# Fitting a nanobody to a charged and oily helical surface

The site on this nucleotide kinase poses a mixed chemical problem. Its helices display lysines and arginines, which are comfortable in water, alongside isoleucines and aromatic rings, which tend to prefer cover. A binder has to bury nonpolar surface without leaving charged or polar groups stranded.

The target sequence: MNDNVNHPNHYVKGEIECIDCIKSAIVGKVGIEAFCVGNAIKYLFRYEEKNGIEDVKKARWYIDRLIKELENG

The starting nanobody (VHH): DVQLVESGGGLVQAGGSLRLSCAASGFTFSDDTLYWGRQAPGKGREWVSGIEGEIGMTAYASSVKGRFTISRDNAKNTLYLQMNNLKPEDTALYYCVKDPDGYDDDFEDESEFEYWGQGTQVTVSS

Modelled complex:
């Protein structure tokens, strides 16, 4: 069954959906840390089928934001 | 051009509720990540809550978790913040933020590409 309406193709690859990768990666994280990790993973998961290098740059932005939060807190 | 216009702020008594809206234009709303921030008088900006556009992941600052609910309506290109059980310490200018879009390779700090609304004032009387 093709579920492109609820799960766009750029988030469904191989055996694991993007949301499942995010859920695993953010276990034990809360607040802005979880938010940054989740968004970085999203943009790295989708870039080839979506916005290319722009999505890679967005992922970098969230990684940089996460670093700032960890350094300050 | 990216535009974010906040509304719904006002004066409310402690314990009350308020719903903020952020009308967005100039980008593909459903593809992008948005969050609410706030700035109390004499304080720095505080991240409040964020929501991812396609997957729907939400997160909340500990100070508001359980009282505030972030949501979005992609058909209306609108971000919402439902604020319940308001406290005087919630008094602040509330603004919505879009993550950076389409920056070039000039090696500038990427945080310079965030888009900010002008904000809507929330004042909670004791």
């Amino acid at each position: 069954m093709n579920d492109n309406v609820n799960h766009p193709n750029h988030y469904v690859k191989g055996e694991i959906e993007c949301i499942d990768c995010i859920k695993s990666a953010i276990v034990g994280k809360v607040g802005i840390e979880a938010f940054c990790v989740g968004n970085a993973i999203k943009y790295l998961f989708r870039y080839e089928e979506k916005n290319g290098i722009e999505d890679v740059k967005k992922a970098r932005w969230y990684i940089d934001r996460l670093i700032k939060e960890l350094e300050n807190g | 051009d990216v535009q974010l216009v906040e509304s719904g702020g006002g004066l409310v008594q402690a314990g009350g509720s308020l719903r903020l809206s952020c009308a967005a234009s100039g980008f593909t709303f459903s593809d992008d990540t948005l969050y609410w921030g706030r700035q109390a008088p004499g304080k720095g900006r505080e991240w409040v809550s964020g929501i991812e556009g396609e997957i729907g992941m939400t997160a909340y600052a500990s100070s508001v978790k359980g009282r505030f609910t972030i949501s979005r309506d992609n058909a209306k290109n609108t971000l919402y913040l439902q604020m319940n059980n308001l406290k005087p310490e919630d008094t602040a200018l509330y603004y919505c933020v879009k993550d950076p879009d389409g920056y070039d390779d000039d090696f500038e700090d990427e945080s310079e590409f965030e888009y900010w609304g002008q904000g809507t004032q929330v004042t909670v009387s004791s």

Each variant is built on the best design so far, called the working design, and compared with it. All structures and binding effects here are computed, and none has been tested in the lab. Residues are numbered sequentially along each chain, not by an antibody scheme, and edits always refer to the binder.

## The central aromatic surface and its flanks

E52F+D99E, placed in the starting design, shifts predicted binding strongly for the better. Binder position 52, in CDR2, gives up a salt bridge with target K42 to lay a ring against target F35, G38 and N39. In CDR3, the longer E99 keeps the hydrogen bonds to target Y43 and Y62 and also reaches target K58 for a salt bridge. Either burial or reach could explain the gain, and both edits enter the working design.

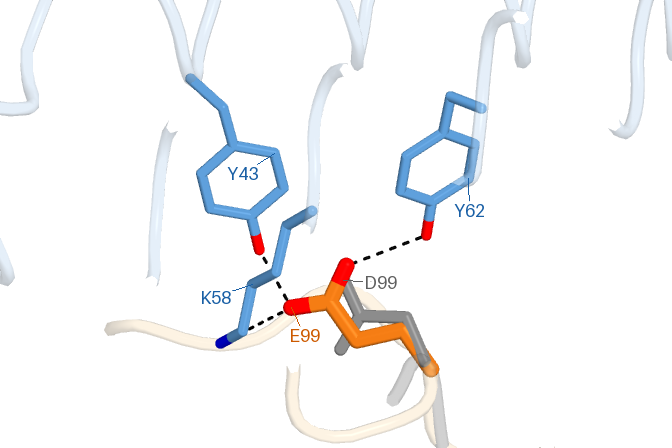
D99E beside target Y43, K58 and Y62, with the old side chain gray, the new one orange and target residues blue. Only one of the repeated predictions is pictured each time, with dashes for its possible hydrogen bonds; the text goes by what most predictions agree on, which may be fewer bonds.

For M57L+P100L, the modelled result is a loss relative to the working design. In CDR2, L57 still touches target I19 and I22 and adds target K23. In CDR3, L100 loses proline's contact with target W61 and only grazes target K58. Leaving that tryptophan is a plausible cost, though the edits are not tested apart.

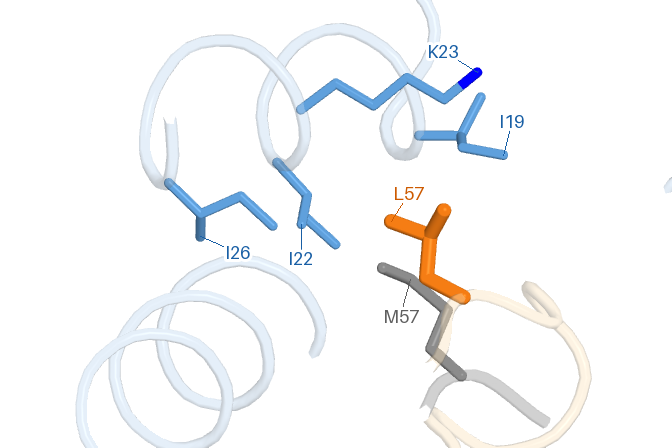
M57L beside target I19, I22, K23 and I26.

The binder with T33K+G53N is predicted to fall far short of the working design. T33, in CDR1, rests on target F35 and N39 and hydrogen-bonds to target N39 and K42. Lysine forfeits all this and brings a positive charge close to target K58. A backbone hydrogen bond from binder N53 to target K42 apparently cannot compensate.

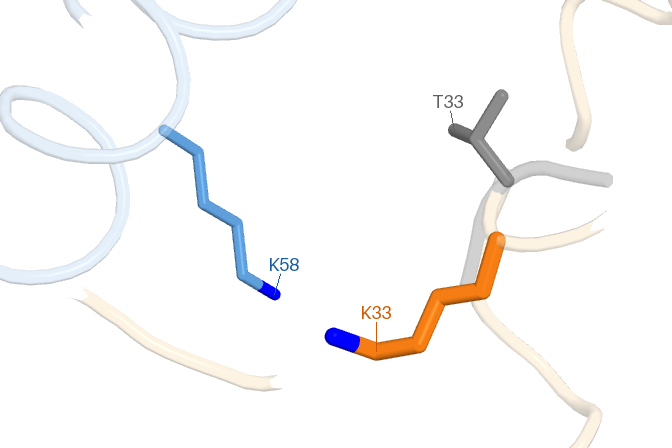
T33K near target K58, with the old binder laid onto the new pose.

Against the working design, Y35W+G56P+E112D wins on predicted affinity. The larger ring of binder W35 spans target F35 and W61, where tyrosine meets only the former. Binder P56 settles against target I19, whereas glycine has no steady partner. Position 112 stays peripheral, and binder E114 loses its salt bridge with target R65. Added nonpolar contact is the likely benefit, and all three edits are carried forward.

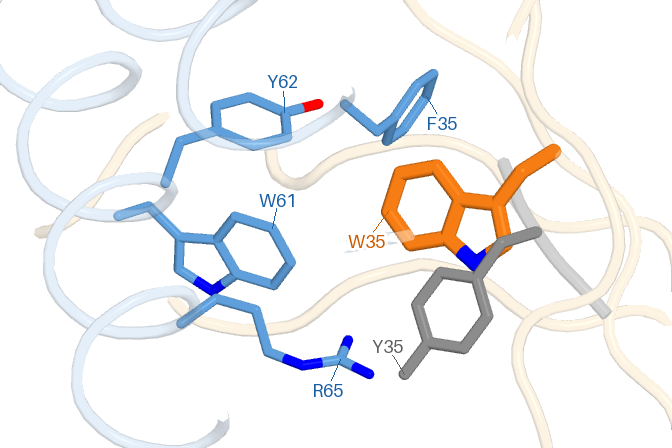
Y35W among target F35, W61, Y62 and R65.

I51N+E99G+D104E is expected to make a worse binder. Glycine removes the binder's acidic side chain at 99, and with it the hydrogen bonds to target Y43 and Y62 and the salt bridge with target K58. Positions 51 and 104 hardly meet the target before or after, so suspicion falls mainly on E99G.

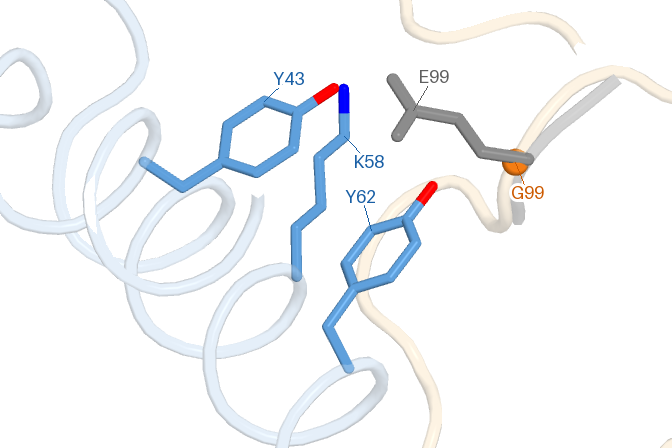
E99G beside target Y43, K58 and Y62.

## The CDR2 face and the interface rim

Carrying A59L+Y103E, the binder is predicted to attach about as firmly as before. L59 extends alanine's contact with target F35 to target I26 and A34. Meanwhile, binder position 103 leaves target R60 and W61 and puts an acid near target E54. A gain and a loss may be cancelling, and neither edit is kept.

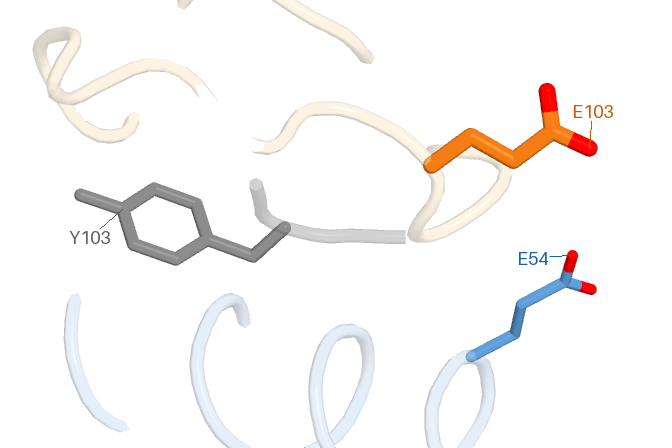
Y103E near target E54, with the old binder laid onto the new pose.

Adding G50D+D104T to the working design shifts modelled binding sharply for the worse. Binder D50 presses a carboxylate against target F35, and binder A59 loses its contact with that ring. Position 104 gives up only faint contacts. The likelier problem is the cost of taking a charge out of water and setting it against a nonpolar surface.

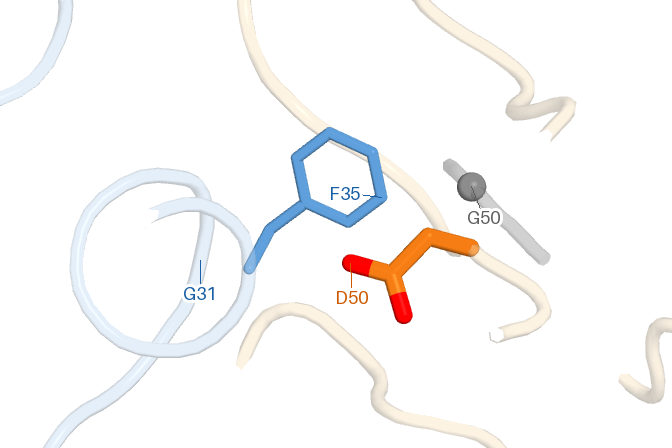
G50D beside target G31 and F35.

For F52M+I55T+E99D, the computed result is a large loss. Binder M52 reaches target I22 but leaves target F35. The smaller, more polar T55 retains target I19 while losing target C18, I22 and K42. Binder D99 still hydrogen-bonds to the target tyrosines but no longer pairs with target K58. Any of these changes could contribute.

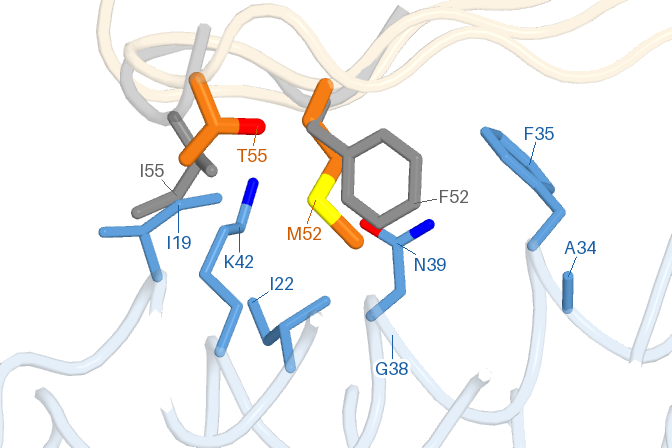
F52M+I55T among target I19, I22, F35, G38, N39 and K42.

## Around target K58 and W61

The binder with D101Y matches the working design in predicted binding. Aspartate and tyrosine alike only brush target E54 and K58, which may be why so large a chemical change in CDR3 matters so little. The edit is not kept.

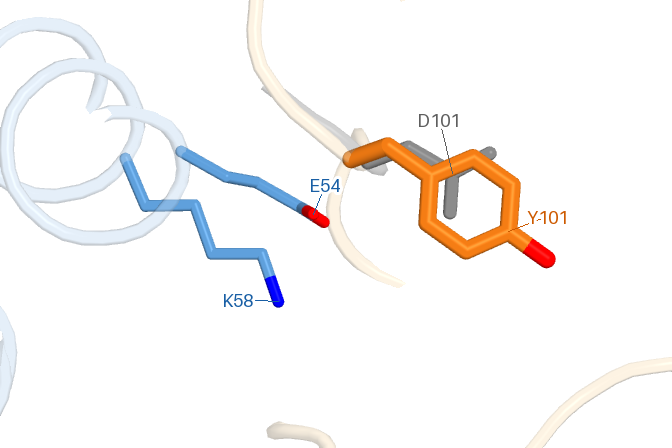
D101Y near target E54 and K58.

Against the working design, D32Y comes out ahead on computed affinity and is adopted. This CDR1 edit trades a salt bridge with target K58 for a glancing contact. The backbone hydrogen bond to target K42 moves from binder F52 to G53, and binder I55 loses contact with target C18 and I19. These contacts do not explain the gain.

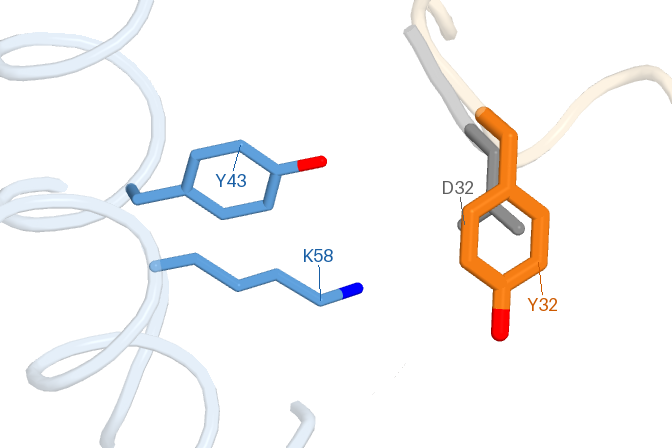
D32Y near target Y43 and K58.

E99H is expected to make a much worse binder. In the current working design, E99 hydrogen-bonds to target Y43 and Y62, though its salt bridge is no longer evident. Histidine touches more surface, adding target K58 and W61, but drops the bond to target Y62. This lone edit suggests that a carboxylate accepting hydrogen bonds in a basic neighbourhood is worth more than extra packing.

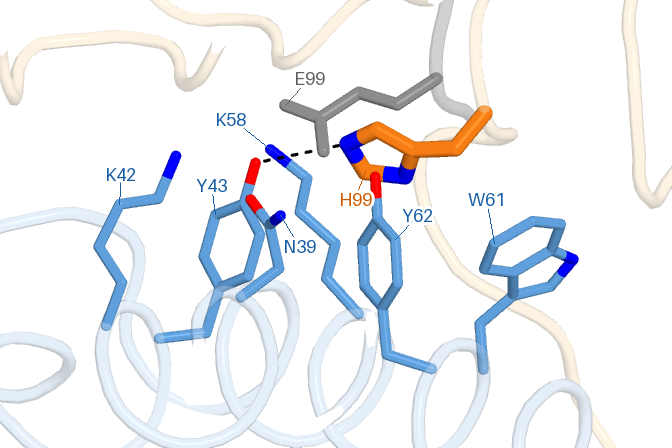
E99H among target Y43, K58, W61 and Y62.

With Y103P+D105G+F107Y in CDR3, the binder is predicted to hold on about equally well. P103 lies against target K58 and W61 but lacks tyrosine's hydrogen bond to target D64. All three positions loosen their hold on target R60, including the salt bridge from binder D105. Those contacts seem dispensable or replaceable, perhaps by the new backbone hydrogen bond between binder D112 and target W61. The working design stays unchanged.

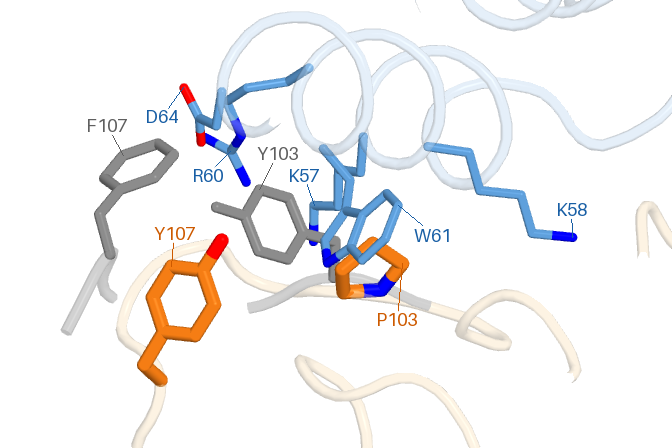
Y103P+F107Y near target K57, K58, R60, W61 and D64.

## Target F35 to K42 and the CDR3 loop

Placed in the working design, I51H+G53Y+F107G shifts predicted binding unfavorably. Binder H51 remains marginal, Y53 keeps the backbone bond to target K42, and G107 loses contact with target R60. Binder T33 also lets go of target N39, hinting that the edits disturb the neighbouring CDR1 loop, though no single cause is isolated.

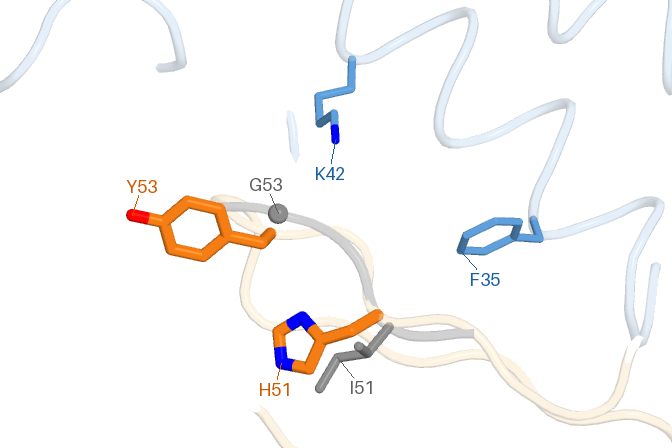
G53Y+I51H near target F35 and K42.

For F52I alone, the modelled result is a loss. Isoleucine still meets target F35 and G38, but trades target N39 for A34. Binder T33 also loses target N39, and binder G53 loses its bond to target K42. Being hydrophobic seems insufficient here, and a flat ring probably fits over the target's glycine better than a branched chain.

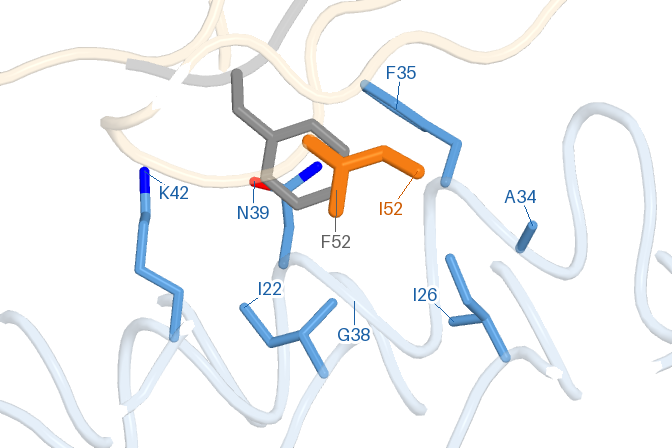
F52I among target A34, F35, G38, N39 and K42.

The binder with D104S is predicted to perform on a par with the working design. Both side chains merely skim target R60, so the charge appears unnecessary. The edit is not kept, but it strengthens the suspicion that G50D drives the loss in G50D+D104T.

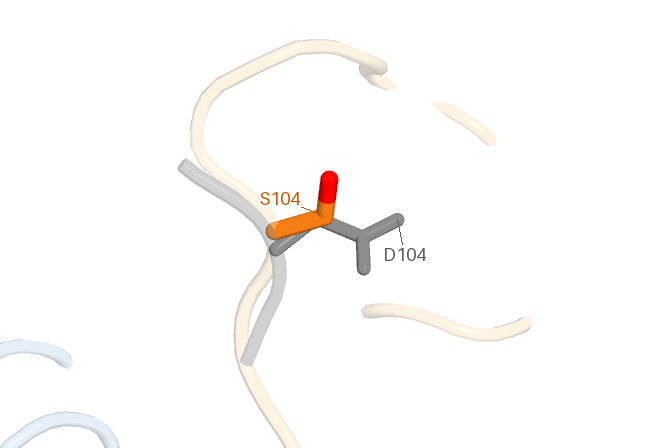
D104S, with no target residue close enough to draw.

Against the working design, T33V+E99N loses heavily on predicted affinity. Valine resembles threonine in shape and still touches target F35, but has no hydroxyl for target N39 and K42. The shorter, neutral N99 loses the bonds to target Y43 and Y62. Both edits strip polar contacts from the centre of the interface, and their shares of the loss cannot be separated.

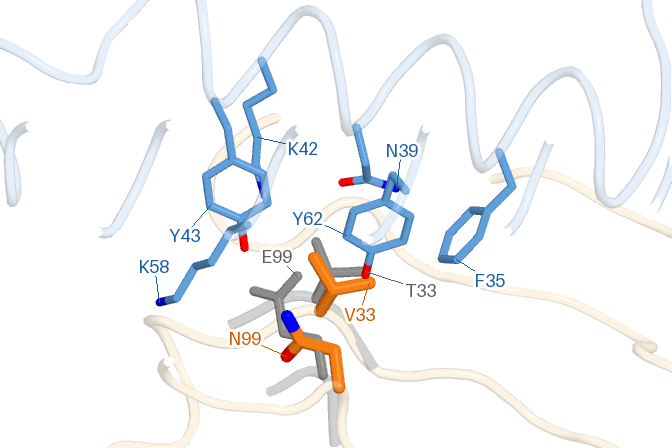
T33V+E99N among target F35, N39, K42, Y43, K58 and Y62.

G53W is expected to give a far weaker binder. Tryptophan scarcely touches target K42, and the backbone hydrogen bond to it disappears. Binder D31 also loses its salt bridge with target K50. Variants carrying N53 or Y53 make that backbone bond and still lose, albeit with other edits, so glycine's small size or backbone freedom may be what matters.

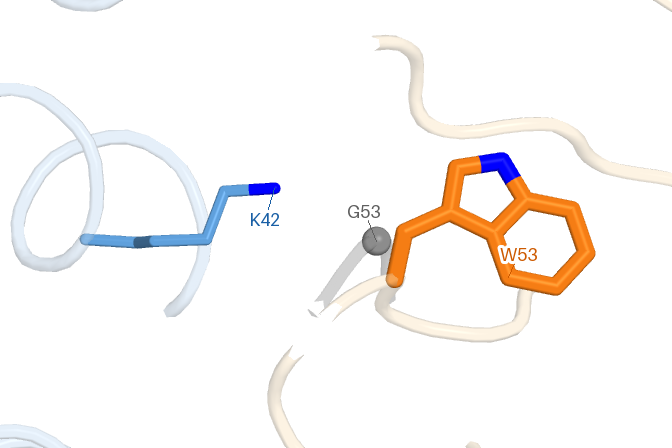
G53W near target K42.

Carrying G102L+Y103R, the binder is predicted to attach with about equal firmness. R103 abandons tyrosine's contacts with target K57, R60, W61 and D64 for a salt bridge with target E54. Binder L102, unlike glycine, lies against target K57, K58 and W61, and may replace the lost packing. Neither edit is adopted.

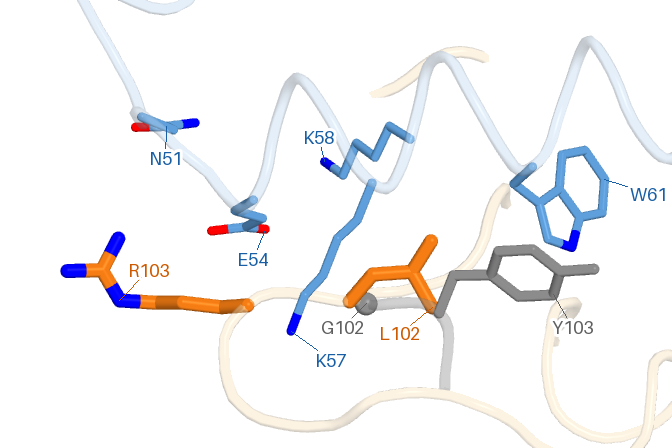
G102L+Y103R near target E54, K57, K58 and W61, with the old binder laid onto the new pose.

Putting G50A+F52L into the working design shifts computed binding strongly for the worse. Binder A50 adds a methyl group against target F35, while L52 keeps target F35 and N39 but loses target G38. Removing the ring may be the cost, as F52I suggests. Crowding at position 50 is also possible, and would fit the aspartate variant too.

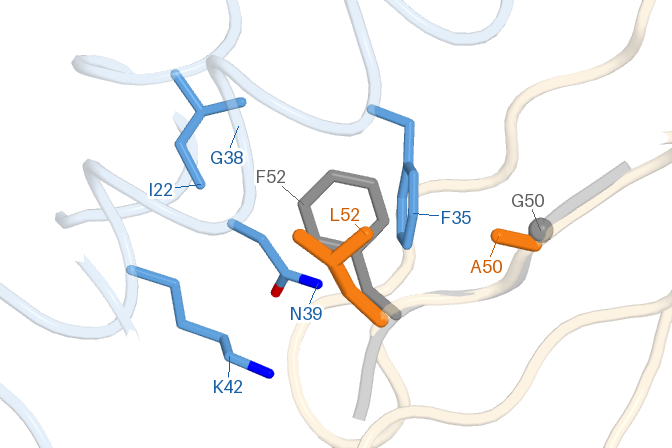
G50A+F52L among target I22, F35, G38, N39 and K42.

## The whole interface

The best design overall carries D32Y+Y35W+E52F+G56P+D99E+E112D. It is predicted to bind far better than the starting nanobody, and its interface is modelled with confidence.

Its sequence: DVQLVESGGGLVQAGGSLRLSCAASGFTFSDYTLWWGRQAPGKGREWVSGIFGEIPMTAYASSVKGRFTISRDNAKNTLYLQMNNLKPEDTALYYCVKEPDGYDDDFEDESDFEYWGQGTQVTVSS

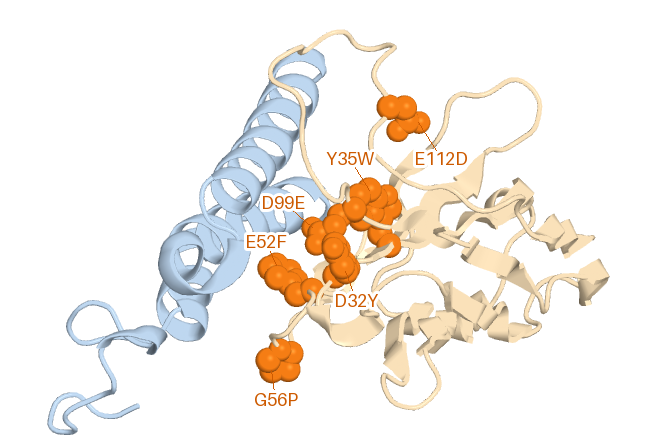
The final complex, with the target pale blue, the binder pale orange and side chains that differ from the start as orange spheres.

The predictions favor a binder that covers target F35 and W61 with rings. Binder F52 lies across target F35, G38 and N39, binder W35 spans target F35 and W61, and framework W47 and CDR3 P100 add to that cover. The case for F52 is the most direct, since isoleucine alone does worse. Nonpolar P56 and M57 extend the binder's footprint over target I19 and I22.

Within that surface, the models favor well-placed polar groups: glutamate at binder position 99 for target Y43 and Y62 and, judging from combined edits, threonine at 33 for target N39 and K42. Glycine is favored at binder position 53 and probably at 50. At the edge, binder D31 and E54 supply acids for the basic patch at target R46 and K50, though neither is edited. The outer CDR3 positions 101 to 105 tolerate varied chemistry without a clear gain.

The predictions argue against bulk at binder positions 50 and 53, an aliphatic replacement at 52, a positive charge at 33, and trading the acid at 99 for more packing. They also give no reason to protect every salt bridge, since the final design gives up those that binder D32, E52 and E114 make at the start.